Nanobody variants against a bacterial PIN domain-containing protein

Target, a bacterial PIN domain-containing protein: MNGIADTGFLVAFAARRDRFFPWAHALAERVEEPLLTCEPVLAEAAFHLRNSALVLRMLETGLVRVAFAIESHQSRLTALAKRYADQAPDLADLCLIRLSELHPKLPVITVDGDFRVYRRNGREAIPVIMPPGR

Starting nanobody, numbered sequentially along the chain: QVQLVESGGGSAQPGGSLRLSCAVSGSEVFAHIMGWFRQAPGKQRELVARINGFGTSINYADSVKGRFTISRDNGWNTVYLQSNSLKPEDSAVYYCNVEAVPFIDDPKYDYWGQGTQVTVSS

A model of the two together, with the target as the first chain:
Amino acid sequence: MNGIADTGFLVAFAARRDRFFPWAHALAERVEEPLLTCEPVLAEAAFHLRNSALVLRMLETGLVRVAFAIESHQSRLTALAKRYADQAPDLADLCLIRLSELHPKLPVITVDGDFRVYRRNGREAIPVIMPPGR
Amino acid sequence: QVQLVESGGGSAQPGGSLRLSCAVSGSEVFAHIMGWFRQAPGKQRELVARINGFGTSINYADSVKGRFTISRDNGWNTVYLQSNSLKPEDSAVYYCNVEAVPFIDDPKYDYWGQGTQVTVSS
């Protein structure tokens, strides 16, 4: 399988004491290609882990690949920010919505149930993979 | 723990070929960087080739570019070095390497095989 990695997945994968660590590792064993992500997600993960080198190691091993350039999607990201202003989405959230539009068959892998409020291509539900009980 | 077994070494004539294999056992090897190093008598161990978990990044020493090809199988359990157009200066003990990663391993040291001898006669 392949997918789009959110911050919560990367943190869960890297932090041995994270409640979702076993789930993140079990999921990663089924991945057959680098998980797609964006630089805002990597920055958030580095901040939460207090460890930029660890996140850079994820890129180096091929666990994740940056597959998004904000400048190439600025108009669409601005429109999404306006549409979802009441949810106060982070830049990473906006980028992940747009990545989902670009890769419609790939699920967003997240631990954040609040991500379910977003839609792509107007009204379309975004496919997600989440830990059990979320 | 990760365990490594090299095979495929031996003798070759100049211009010949050998295929080295490294069988990797252990858990979660899918996201490790793997590589081949070599050490000739009286020299330091040097990188030959390096490949990441899904083969999206590959690096070669300048001395082997165009002649050697690193690959790994779909199961990530075996890494290969196809060594073509062999030269006497390629004679060395070849070691398989798996880089420890902190989000899977306790990252003190890389994993190394026992080595396999490659001898290219003149």

Every structure and every effect on binding described here was computed, not measured.

1. F54W and P102D were made together in the starting design. In CDR2, F54 lay against target V31, E32, E33, P34 and G62, and in CDR3, P102 touched target L54. Predicted affinity decreased sharply. The variant could not be placed reliably on the target, so there were no contacts to show whether the larger ring, the new charge or both were responsible.

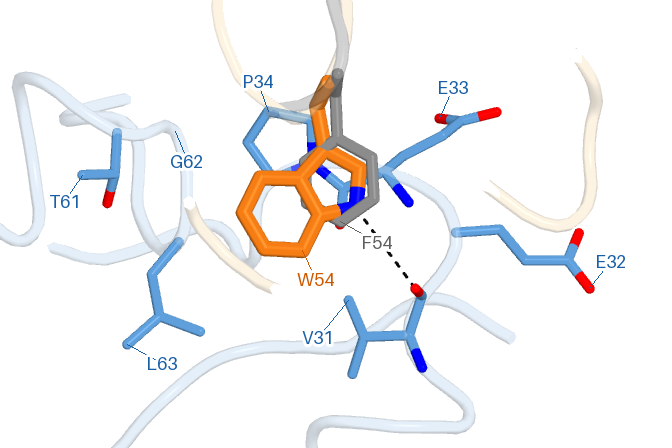
F54W, with the old side chain in gray, the new one in orange, and target residues V31 to P34 and T61 to L63 in blue. Dashes in these pictures mark polar contacts in a single prediction; the text counts only contacts that most of the models share.

2. The next variant combined F30G in CDR1 with G53N in CDR2. F30 rested on target A28 and E29, while G53 shared a backbone hydrogen bond with target T61. Predicted affinity was essentially unchanged, and the starting design was retained. G30 only grazed target F13, and N53 kept the backbone bond. Binder A31 and V101 gained hydrophobic contacts, which may have offset the loss of the ring.

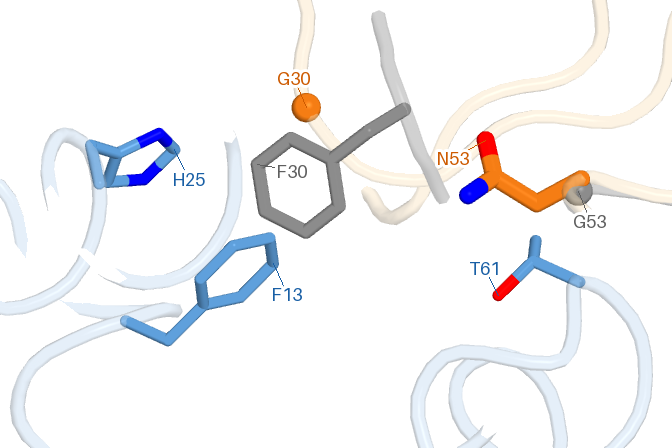
F30G and G53N near target F13, H25 and T61, with the old binder overlaid on the new pose.

3. H32S replaced a CDR1 histidine that had no consistent contact with the target. It was predicted to stabilize the complex and was carried forward. S32 itself only brushed target T61, but binder A31 now met target L63, and binder V101 met target F13 and M58. The backbone of binder A100 lost its hydrogen bond to target R57. The benefit was probably indirect, with the smaller side chain letting the loops settle against this hydrophobic surface.

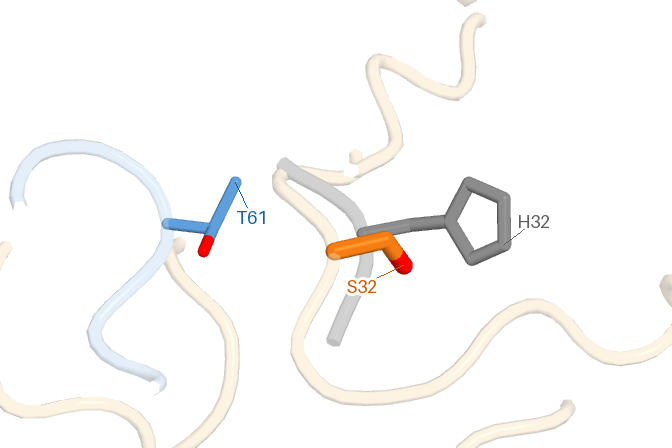
H32S beside target T61.

4. V101L and P102G changed adjacent CDR3 residues. In the best design so far, V101 sat against target F13, R57, M58 and T61, and P102 touched target R57. The pair was expected neither to help nor to hurt and was not kept. L101 reached target L54 and L63 and formed a backbone hydrogen bond to R57, but left T61. G102 made little contact, and binder E99 lost its salt bridge to target R57, so gains and losses may have cancelled.

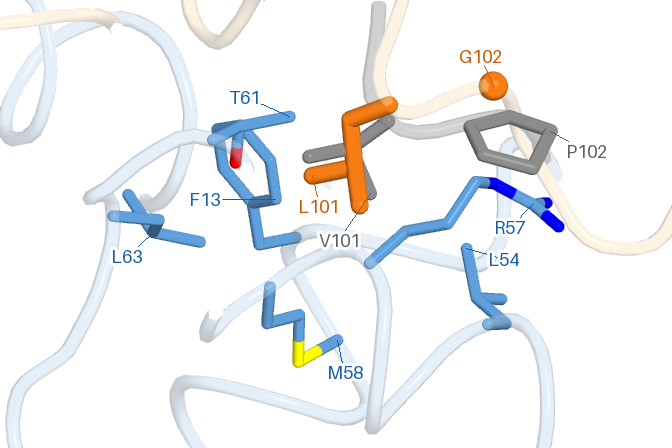
V101L and P102G with target F13, L54, R57, M58, T61 and L63.

5. V101S put a small polar side chain in place of the valine lying among target F13, R57, M58 and T61. It was predicted to destabilize the complex severely, and no dependable binding geometry emerged. Serine probably covered too little of this largely nonpolar patch, and burying a hydroxyl without a partner is generally costly.

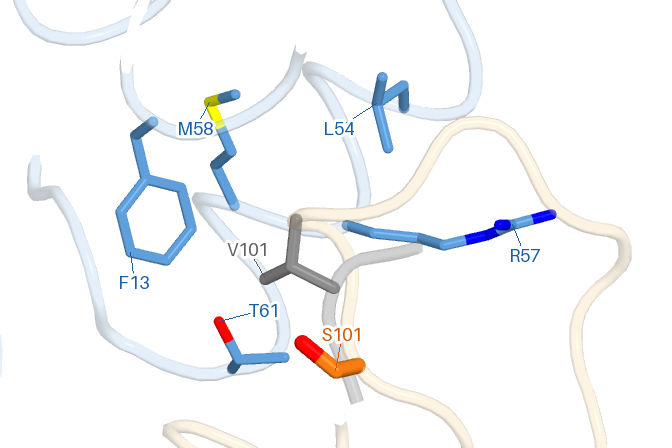
V101S with target F13, L54, R57, M58 and T61.

6. P102I and F103W enlarged two CDR3 residues. P102 touched target R57, and F103 lay against target A14, R16, F21 and H25. Predicted affinity decreased. I102 added contact with target L54, and W103 kept the old ring's neighbours while hydrogen bonding to target H25 and the F13 backbone. However, binder V101 lost contact with target R57 and M58, and binder Y109 also left R57. The bulkier pair may have made its new contacts at the expense of more useful ones.

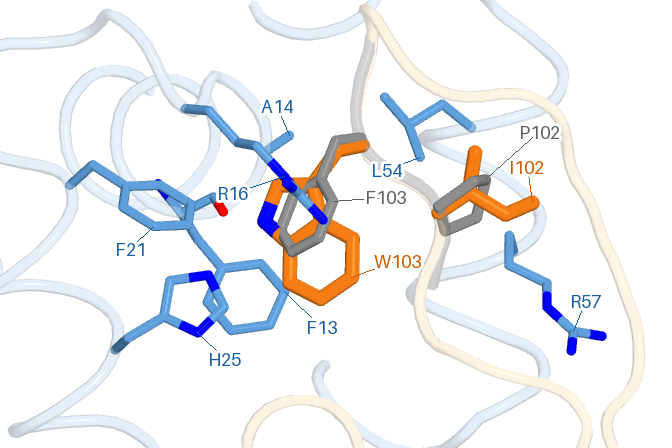
P102I and F103W with target F13, A14, R16, F21, H25, L54 and R57.

7. F54H changed the CDR2 ring that covered target V31 to P34 and G62. The replacement was expected to hurt binding. H54 touched the same residues and even added hydrogen bonds to the backbone of target E32 and G62. A polar ring must shed water to make such bonds, and they probably did not repay the loss of phenylalanine's hydrophobic burial.

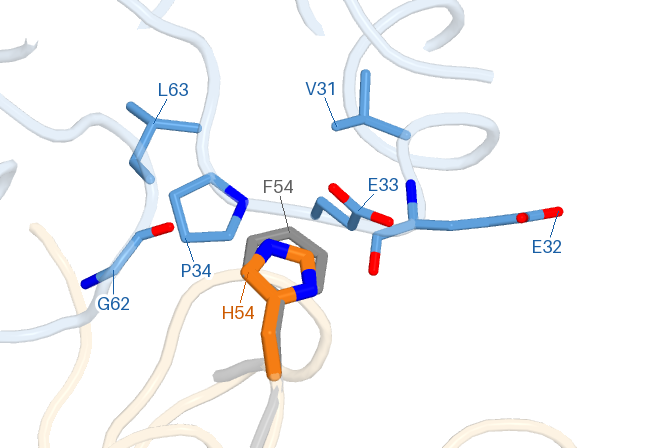
F54H with target V31 to P34, G62 and L63.

8. A100T added a branched, hydroxyl-bearing side chain in CDR3, where alanine had only marginal contact with target R57 and T61. Predicted affinity stayed about level, and alanine was retained. T100 was just as peripheral, which suggested that the extra atoms found nothing to engage.

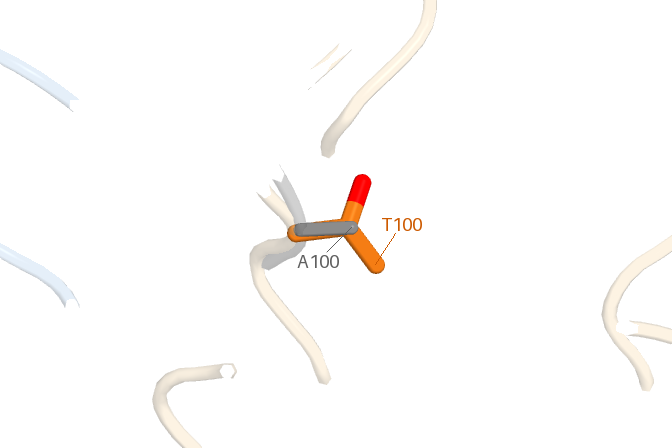
A100T, with no target residue near enough to be drawn.

9. F54R placed a positive charge where phenylalanine lay against target V31, E32, E33, P34 and G62. It was predicted to destabilize the complex. R54 hydrogen bonded to the backbone of target A28 and V31, but no longer lay flush against V31 and E32 and formed no salt bridge with either glutamate. As with histidine, polar bonds seemed a poor substitute for a nonpolar ring, even beside acidic residues.

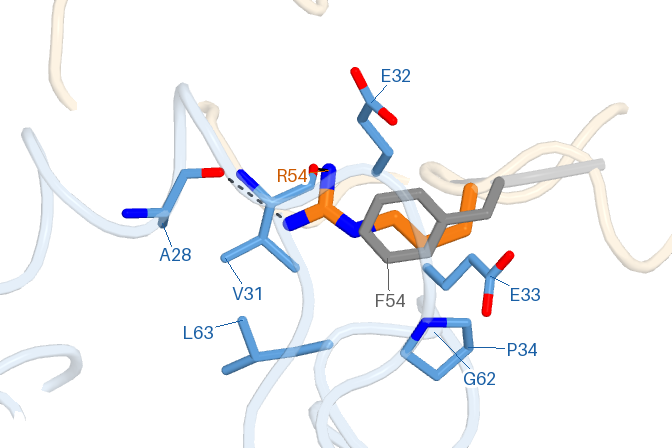
F54R with target A28, V31 to P34, G62 and L63.

10. G53M in CDR2 was paired with I104V in CDR3. G53 had its backbone bond to target T61, while I104 had a backbone bond to target A14 and touched A15, L49 and L54. Predicted affinity increased greatly, and both replacements joined H32S in the best design so far. Both backbone bonds survived. M53 added contact with target L63, and V104 kept target A15 and L49 but gave up L54, which binder V101 now reached. Binder A31 also gained target F13. Better coverage of the hydrophobic surface was the likely reason, although neither replacement was tested alone.

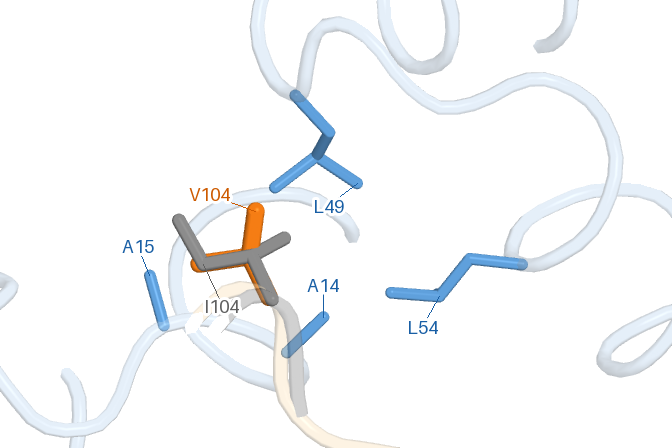
I104V with target A14, A15, L49 and L54.

11. V101P altered the valine that now contacted target F13, L54, R57, M58 and T61. It was expected to hurt binding badly. Of those partners P101 kept only F13, and binder D105 lost its salt bridge to target R16. Proline is nonpolar, but its ring restricts the backbone and probably bent CDR3 away from the shape that fitted this patch.

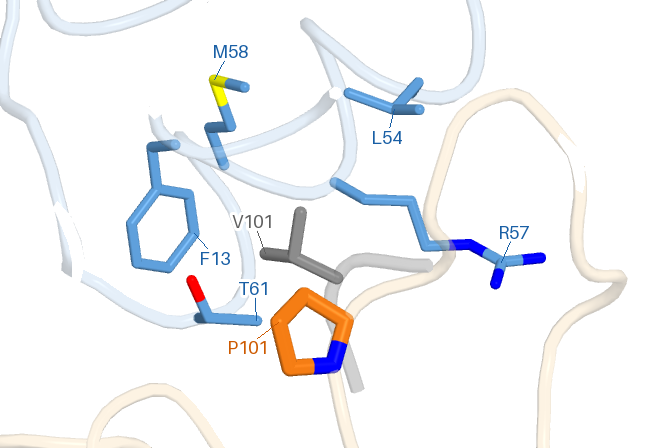
V101P with target F13, L54, R57, M58 and T61.

12. E28G and F103D were introduced together. E28 in CDR1 had no lasting target contact, and F103 leaned on target A14, R16 and F21. The predicted stability of the complex hardly changed, and neither was adopted. G28 skimmed target H25, while D103 formed a salt bridge with target R16 and a hydrogen bond to its backbone. Binder D105 and D106 lost their own salt bridges to that arginine, so the new acid appeared merely to take over their role.

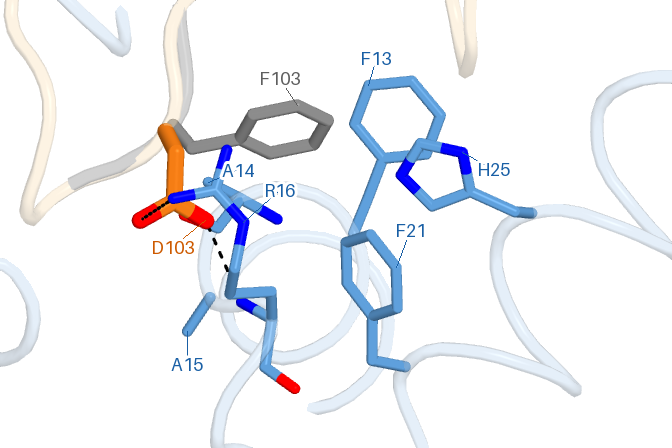
F103D with target F13 to R16, F21 and H25.

13. E28G was next combined with V29I, at two CDR1 positions that made no regular contact with the target. Predicted affinity remained about the same, and the variant was set aside. G28 came just within reach of target H25, and I29 stayed out of contact. These side chains probably lay too far toward the rim to matter.

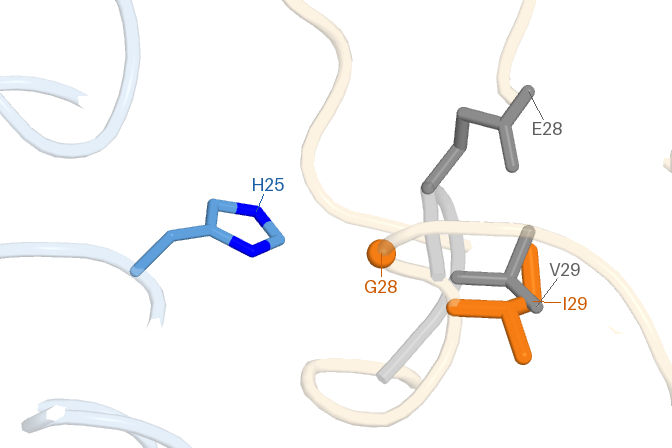
E28G and V29I near target H25.

14. V101L, this time alone, lengthened the side chain nestled among target F13, L54, R57, M58 and T61. Predicted affinity decreased. L101 kept all those partners except T61. Binder E28 replaced D105 in a salt bridge to target R16, and target R57 gained a bond to the binder E99 backbone but came close to the like charge of binder R50. Leucine may have nudged the interface out of register. Its neutral showing in variant 4 came with a flexible G102 and without M53 and V104, a setting that may have left it more room.

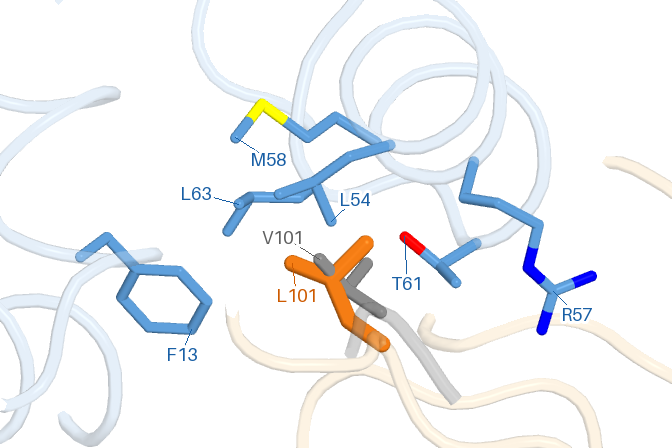
V101L with target F13, L54, R57, M58, T61 and L63.

15. A31G was made together with F103D. A31 in CDR1 touched target F13 and L63, and F103 touched target A14, R16 and F21. The pair was predicted to destabilize the complex. G31 lost both hydrophobic contacts and only brushed target T61, while D103 paired with target R16 and binder D105 lost that salt bridge. Because F103D had been tolerated in variant 12, the missing alanine methyl group was the likelier cause.

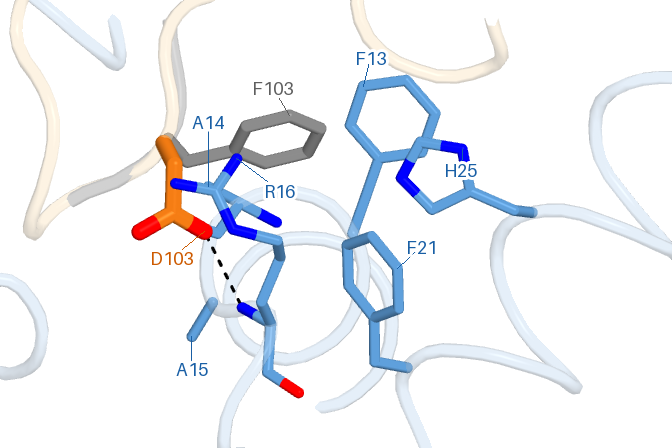
F103D beside target F13 to R16, F21 and H25.

16. F30G and A31G removed neighbouring CDR1 side chains, the first lying on target A28 and E29 and the second on target F13 and L63. This was expected to hurt binding. The glycines made only glancing contacts, with target F13, H25 and T61. F30G had been tolerated alongside G53N in variant 2, so the result again suggested a role for A31, although two consecutive glycines may also have loosened the loop.

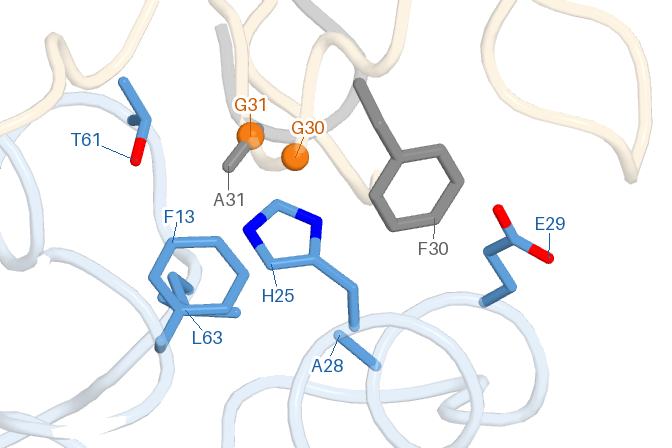
F30G and A31G with target F13, H25, A28, E29, T61 and L63.

17. I33H put a polar ring in CDR1 where isoleucine rested against target E60 and T61. Predicted affinity decreased steeply. H33 held on to T61 alone, and the disturbance spread: binder N52 lost its contact with target T61, binder M53 lost its backbone bond to it, and binder A31 left target F13. Isoleucine's branched, nonpolar shape probably helped to seat both CDR1 and CDR2 around the end of this target helix.

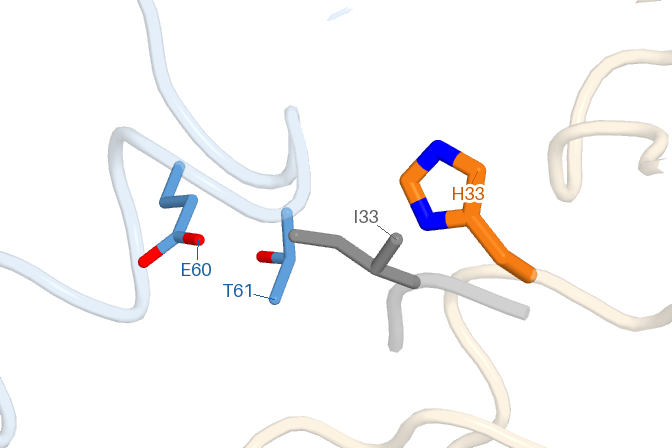
I33H with target E60 and T61.

18. F103D was made by itself, removing the ring that met target A14, R16 and F21. It was predicted to leave the complex about as stable as before, and phenylalanine was retained. D103 lay against target R16 and hydrogen bonded to its backbone. Binder D105 and D106 lost their salt bridges to R16, and binder V101 lost target L54, so the contacts did not readily explain the tolerance. The result supported A31G as the damaging replacement in variant 15.

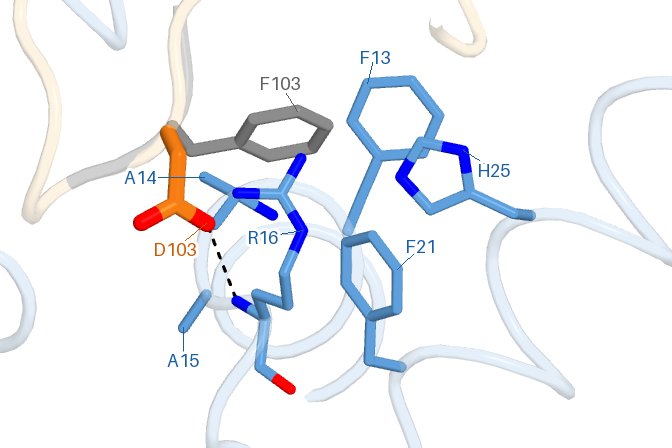
F103D among target F13, A14, A15, R16, F21 and H25.

The best design overall was variant 10, which carried H32S, G53M and I104V. Its interface was modelled with confidence, and its predicted affinity was far higher than that of the starting nanobody.

Final sequence: QVQLVESGGGSAQPGGSLRLSCAVSGSEVFASIMGWFRQAPGKQRELVARINMFGTSINYADSVKGRFTISRDNGWNTVYLQSNSLKPEDSAVYYCNVEAVPFVDDPKYDYWGQGTQVTVSS

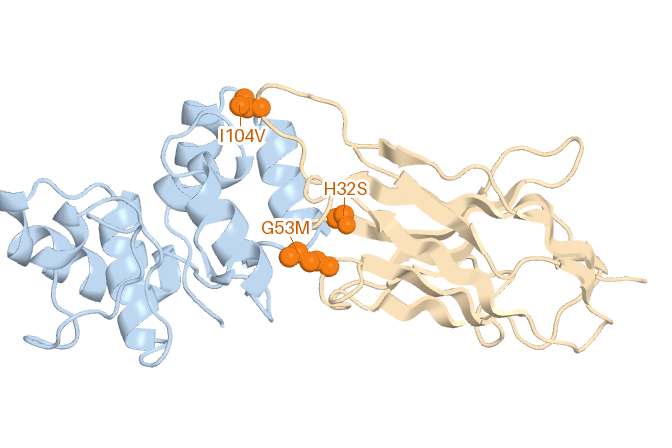
The whole final complex, with the target in pale blue, the binder in pale orange and the side chains that differ from the start as orange spheres.

Overall, the predictions favored a binder that fitted closely over the largely hydrophobic surface formed by target F13, L54, M58, T61 and L63. Binder position 101 was central and did best with valine: serine and proline were very costly, and leucine was at best neutral. Beside it, the predictions favored alanine at binder position 31 against target F13 and L63, and isoleucine at 33 against target E60 and T61. A small serine at 32 seemed to help these loops settle. Methionine at 53 and valine at 104 were favored as a pair, with their backbone hydrogen bonds to target T61 and A14 intact.

On the target loop from V31 to P34, the predictions preferred phenylalanine at binder position 54 to histidine or arginine. The region around target R16 was more forgiving: binder D105 and D106 supplied acidic partners, and position 103 accepted either phenylalanine or aspartate. The replacements tried at binder positions 28, 29 and 100 made little difference. The changes to avoid, on these predictions, were polar side chains at 33, 54 or 101, proline at 101, glycine at 31, and added bulk at 102 and 103 together, even where such changes brought new hydrogen bonds.